# A nanobody against a DUF1840 domain-containing protein

The starting design was a nanobody (VHH) that sat against a DUF1840 domain-containing protein from Burkholderiales, mainly through its CDR2. All structures and binding outcomes here were predicted by computer, and none was measured.

Target sequence: MLYKFKSKATGDLIMLEPNGRRVLQLIGKSPDPTGIIQPAQMPAAIAALEAAVAQEEAEHKAAEQEAEAKGEKLPPKADTVSLRQRAVPFIDMLRRSEAAGHDVVWGV

Starting nanobody: EVQLVESGGGLVQAGESLRLSCAASGSITKILMMGWYRQPPGKQREGVAAIFHGGMIMYAESVKGRFAISKANAKNTVYLQMNSLRPEDTAVYYCKVIDNDRTYWGQGTQVTVSS

Residues are numbered sequentially along each chain, not by an antibody convention. The binder's Phe52, Met56 and Met58 covered target strands and loops around Lys6, Ile36 and Val105, while its His53 and Gly54 backbone hydrogen-bonded to target Asp103 and Lys8, respectively. From CDR1, Leu32 met target Ile36 and Met33 met target Thr34, which also hydrogen-bonded to framework Tyr37.

Each trial made one or more replacements in the template, meaning the best binder so far, and was compared with it.

## The surface around target Ile36

Trial 1, p.Phe52Gly, removed a CDR2 ring that lay against target Thr34, Ile36 and Val105. The result was a predicted decline in binding, and the template stayed. The variant could not be placed reliably, probably because glycine left this largely nonpolar patch uncovered.

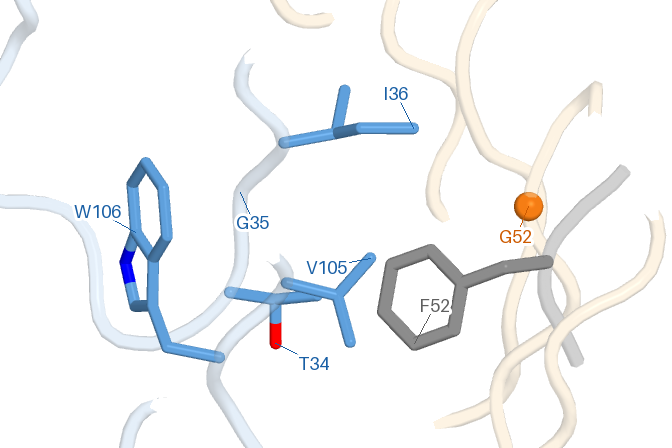
Close-up of p.Phe52Gly with target Thr34, Ile36 and Val105, showing the old side chain in gray, the new in orange and target residues in blue. Only one of the repeated predictions is pictured each time, with dashes for its possible hydrogen bonds; a bond that most other predictions lack is treated as absent in the text.

Trial 2 combined p.Leu32Ile, p.Ile98Val and p.Thr103Ala. Leu32 had rested on target Ile36; in CDR3, Ile98 had grazed target Thr34 and Gly35, and Thr103 target Asp32. The modelled hold loosened, and the template stayed. No dependable arrangement emerged, and the loss could not be assigned among these modest changes.

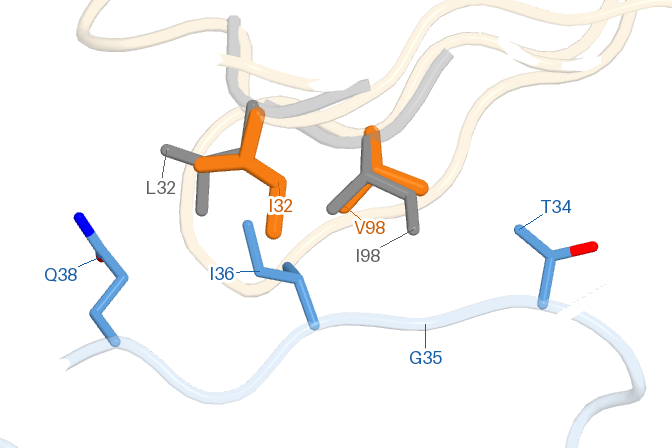
p.Leu32Ile and p.Ile98Val, overlaid on the template's pose, with target Thr34, Gly35 and Ile36.

## CDR2 beside target Lys6 and Asp103

Trial 3, p.Met56Gln, changed a CDR2 residue lying across target Lys6, Ser7, Lys8 and Val105. Predicted binding was about the same, so methionine remained. Glutamine kept only the Lys8 and Val105 contacts, suggesting that this position tolerated a polar chain of similar length.

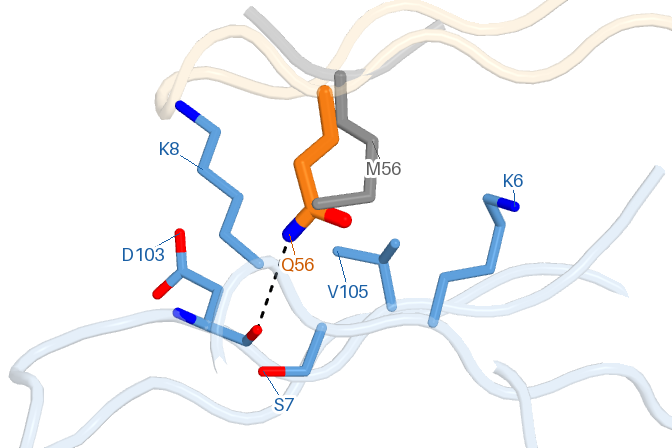
p.Met56Gln with target Lys6, Lys8 and Val105.

Trial 4 paired p.His53Arg with p.Met58Phe. His53 had hydrogen-bonded to target Asp103, and Met58 had touched target Lys6, Trp106, Gly107 and Val108. Computed binding improved, and this became the template.

Arg53 formed a salt bridge with target Asp103 and a hydrogen bond to target Gln38, which also bonded to binder Lys30. Phe58 added target Val105 to methionine's contacts. Charge pairing and a broader nonpolar face could each have helped.

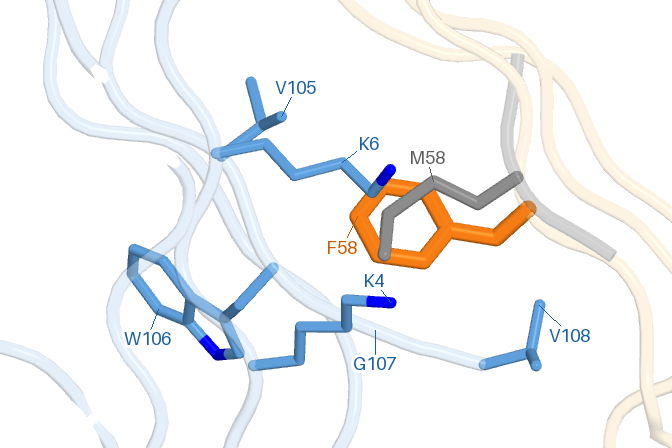
p.Met58Phe with target Lys6, Val105, Trp106, Gly107 and Val108.

Trial 5, p.Arg53Met, replaced the partner of target Asp103 and Gln38. The predicted hold became far looser, and arginine stayed. The complex was left uncertain. Methionine is long but uncharged, so arginine's polar tip probably mattered more than its reach alone.

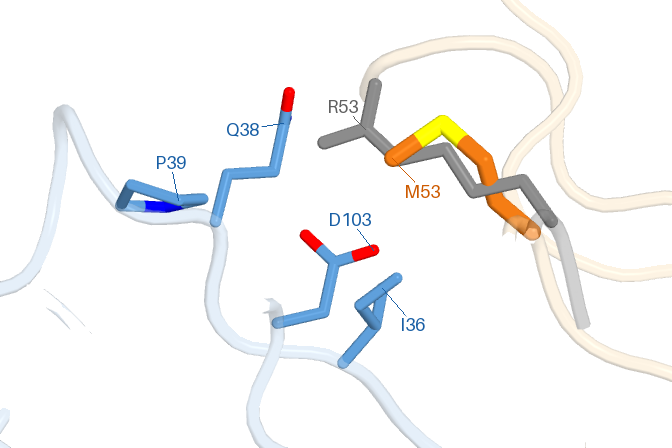
p.Arg53Met, overlaid on the template's pose, with target Gln38 and Asp103.

## Around target Thr34 and Val108

Trial 6, p.Ala50Thr, enlarged a CDR2 residue that just reached target Val108. Predicted binding fell sharply, and alanine was retained. No trustworthy placement was found; a branched side chain may have crowded the target's terminal residue.

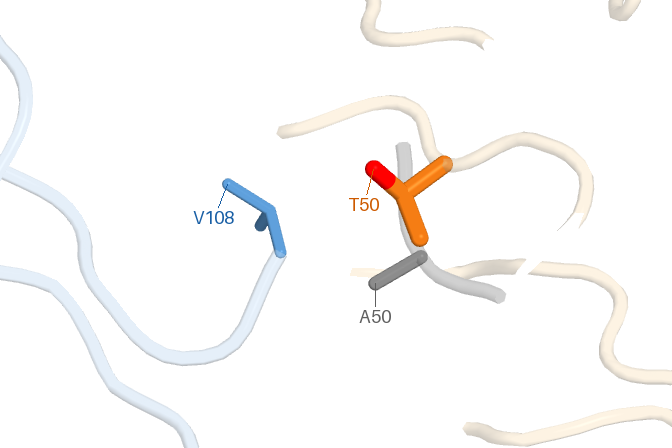
p.Ala50Thr with target Val108.

Trial 7, p.Lys96Thr, shortened a CDR3 residue that brushed target Thr34. It brought a large decline in computed binding, leaving the template unchanged and the variant without a clear position. So faint a contact did not explain the loss; lysine may have supported the binder's own structure.

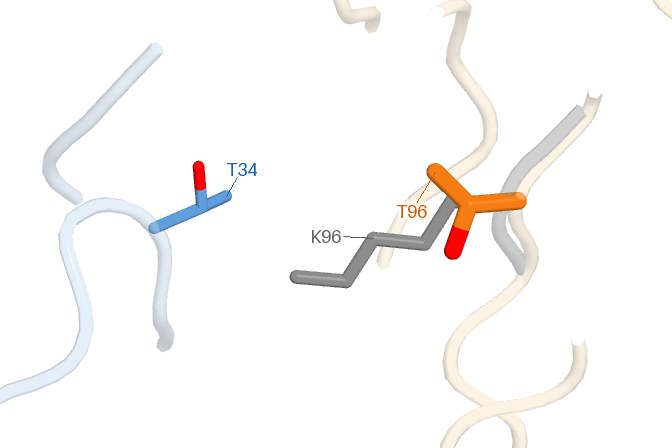
p.Lys96Thr, overlaid on the template's pose, with target Thr34.

Trial 8, p.Phe52Trp, enlarged the ring then covering target Thr34, Gly35, Ile36 and Val105. The modelled hold tightened, and the variant became the template. Tryptophan kept those contacts and hydrogen-bonded to the target's Gly107 backbone, which phenylalanine's ring cannot do. That combination likely explained the gain.

Other binder contacts shifted too. Tyr37 and Ala50 settled against target Val108, and Lys64 approached the like-charged target Lys4. Leu32 lost a contact with target Gln38, Met33 drew back from target Thr34, and Tyr37 lost its hydrogen bond to that threonine.

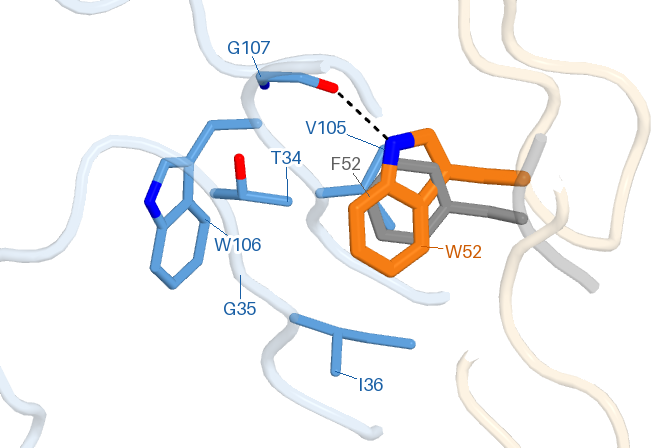
p.Phe52Trp with target Thr34, Gly35, Ile36, Val105 and Gly107.

## CDR2 and its neighboring loops

Trial 9 combined p.Lys30Glu, p.Met56Gln and p.Asn100Gly. Lys30 in CDR1 had hydrogen-bonded to target Gln38, Met56 had touched target Lys6, Ser7 and Val105, and Asn100 in CDR3 had no lasting partner. Predicted binding improved, and all three entered the template.

Gln56 kept target Lys6 and Val105, while Glu30 and Gly100 made no persistent contact. These contacts did not explain the gain. Glutamine alone had made little difference on an earlier template, so the other replacements may have contributed, but neither was isolated.

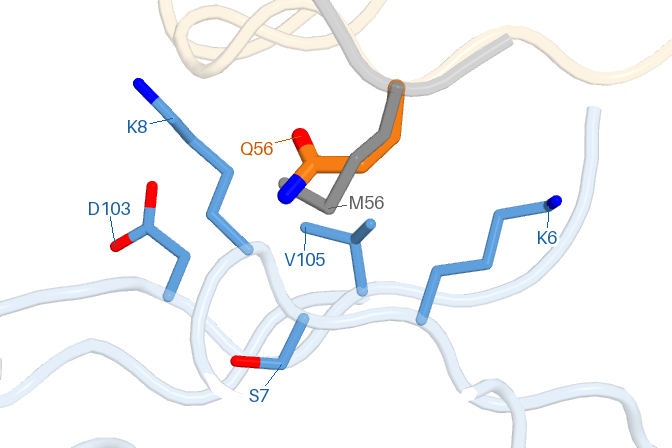
p.Met56Gln with target Lys6, Ser7 and Val105.

Trial 10 made p.Leu32Phe, p.Gly54Val and p.Phe58Arg. Leu32 had met target Ile36, Gly54 had skimmed target Lys8, and Phe58 had covered target Lys6, Val105, Trp106 and Gly107. Computed binding declined steeply, and the template stayed. Docking was unresolved. Added bulk at 32 or 54, or a positive charge near target Lys6, could have been responsible.

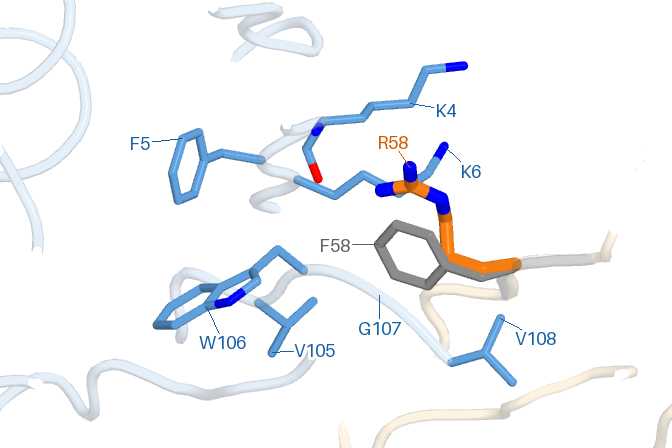
p.Phe58Arg, overlaid on the template's pose, with target Lys6, Val105 and Trp106.

Trial 11 brought together p.Ala50Tyr, p.Trp52Leu and p.Phe58Ile. Ala50 had touched target Val108, while the two rings had flanked target Val105 and Gly107. The predicted hold was much looser, and none was kept. No convincing complex formed. The smaller aliphatic chains may have covered too little surface, or tyrosine may have overfilled alanine's space.

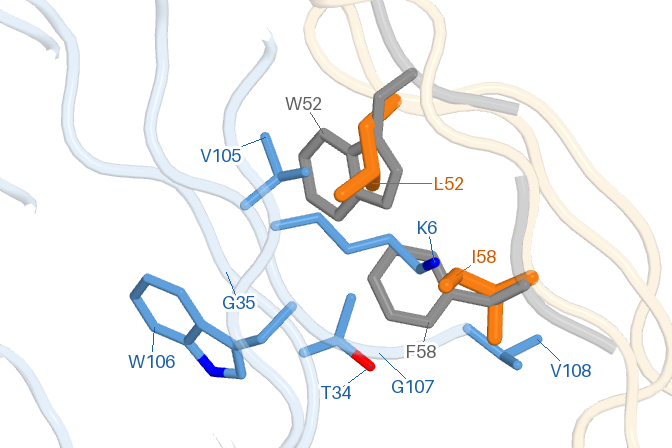
p.Trp52Leu and p.Phe58Ile, overlaid on the template's pose, with target Thr34, Val105 and Gly107.

## Facing target Lys8 and Asp103

Trial 12 paired p.Arg53Ser with p.Gly54Glu. Arg53 had engaged target Asp103 and Gln38, and Gly54 had lain just within reach of target Lys8. Modelled binding was greatly reduced, so the template stood. The variant's placement was doubtful. Serine could not supply the salt bridge, and glutamate may have been repelled by target Asp103.

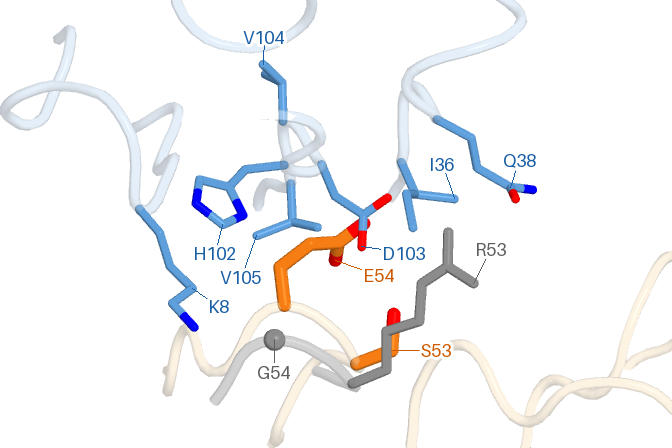
p.Arg53Ser and p.Gly54Glu, overlaid on the template's pose, with target Lys8, Gln38 and Asp103.

Trial 13, p.Gly54Asn, changed only the glycine beside target Lys8. Predicted binding declined, and glycine stayed. Asparagine leaned against that lysine, but binder Trp52 lost target Thr34, and binder Tyr37 lost a hydrogen bond it had acquired to the target's Val108 backbone. A side chain here apparently nudged the interface out of alignment.

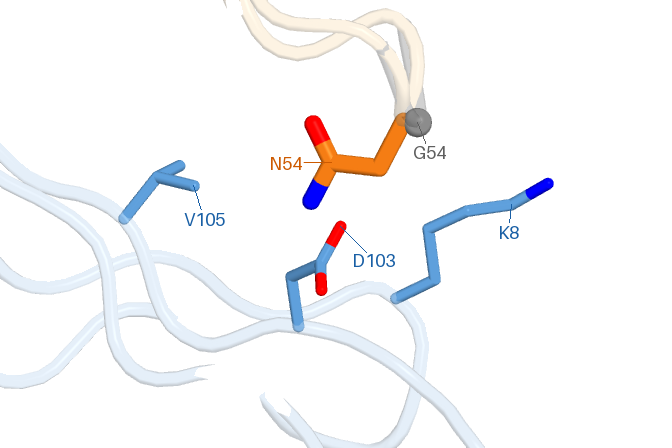
p.Gly54Asn with target Lys8, Asp103 and Val105.

## Along the target's terminal stretch

Trial 14 combined p.Met33Phe, p.Trp52Ser and p.Phe58Arg. Met33 had lightly touched target Thr34 and Val108; Trp52 had spanned target Thr34 to Ile36, Val105 and Gly107; Phe58 had lain between target Lys6 and Trp106. The computed hold weakened greatly, and the template stayed. No reliable fit appeared, plausibly because both CDR2 rings were gone, though the individual effects were inseparable.

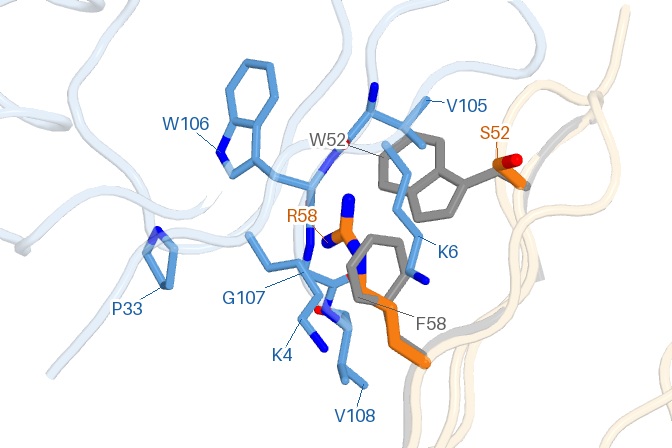
p.Phe58Arg and p.Trp52Ser, overlaid on the template's pose, with target Lys6, Val105, Trp106 and Gly107.

Trial 15 paired p.Met33Tyr with p.Gln56Glu. Met33 had grazed target Thr34 and Val108, and Gln56 had met target Lys6 and Val105. Predicted binding was reduced, and neither was adopted. Tyr33 rested on target Val108, while Glu56 kept glutamine's contacts without forming a salt bridge to Lys6. Burying an unpaired charge or accommodating the ring may have been costly.

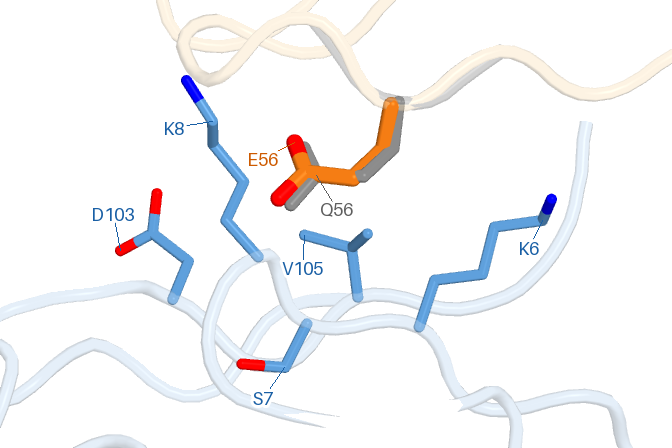
p.Gln56Glu with target Lys6 and Val105.

Trial 16 made p.Gln56Lys and p.Lys96Arg. Gln56 had contacted target Lys6 and Val105, and Lys96 had brushed target Thr34 and Val108. A large predicted decline followed, and the template stayed. The binder found no definite seat. Lys56 may have been repelled by target Lys6 and Lys8, or arginine may have fitted poorly at 96.

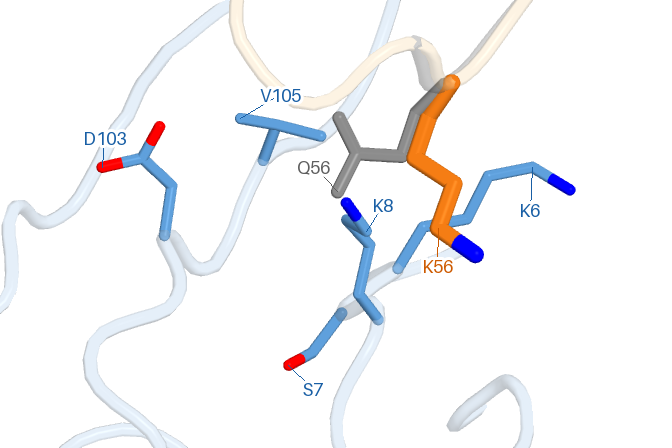
p.Gln56Lys, overlaid on the template's pose, with target Lys6, Lys8 and Val105.

Trial 17 combined p.Ala50Thr with p.Ile57Pro in CDR2. Ala50 had sat against target Val108, and Ile57 had skimmed target Lys6. The modelled hold was far looser, with no credible arrangement, and both were discarded. Threonine alone had been damaging on an earlier template, and proline may also have distorted the backbone.

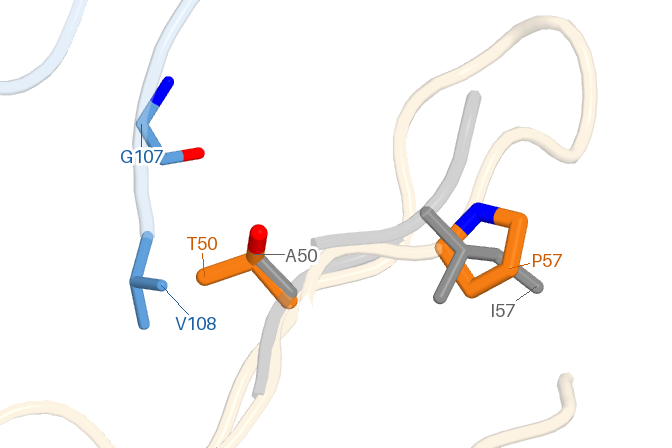
p.Ala50Thr and p.Ile57Pro, overlaid on the template's pose, with target Gly107 and Val108.

## The interface as a whole

The best design came from trial 9 and carried p.Lys30Glu, p.Phe52Trp, p.His53Arg, p.Met56Gln, p.Met58Phe and p.Asn100Gly. Its predicted binding far exceeded the start's, and its interface was modelled with confidence, although binder Lys64 remained near target Lys4.

Final nanobody: EVQLVESGGGLVQAGESLRLSCAASGSITEILMMGWYRQPPGKQREGVAAIWRGGQIFYAESVKGRFAISKANAKNTVYLQMNSLRPEDTAVYYCKVIDGDRTYWGQGTQVTVSS

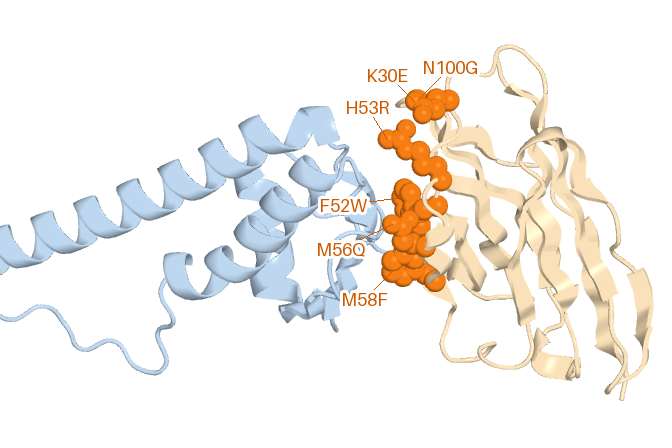
The whole final complex, with the target pale blue, the binder pale orange and side chains differing from the start as orange spheres.

The predictions favored an interface carried by CDR2. Binder position 52 suited tryptophan, which covered target Thr34 to Ile36 and Val105 while bonding to the Gly107 backbone. Position 53 suited arginine, facing target Asp103 and Gln38. Phenylalanine at 58 bridged target Lys6 and the terminal stretch, although it was never tested alone. Position 56 accepted uncharged methionine or glutamine. Binder Leu32 added contact with target Ile36, and Tyr37 with target Val108.

The predictions argued against enlarging binder Ala50 or Gly54, replacing Lys96, stripping the ring from 52 or removing the charge at 53. Charged residues at 56 or 58 also fared poorly, but only alongside other replacements, so that caution is less certain.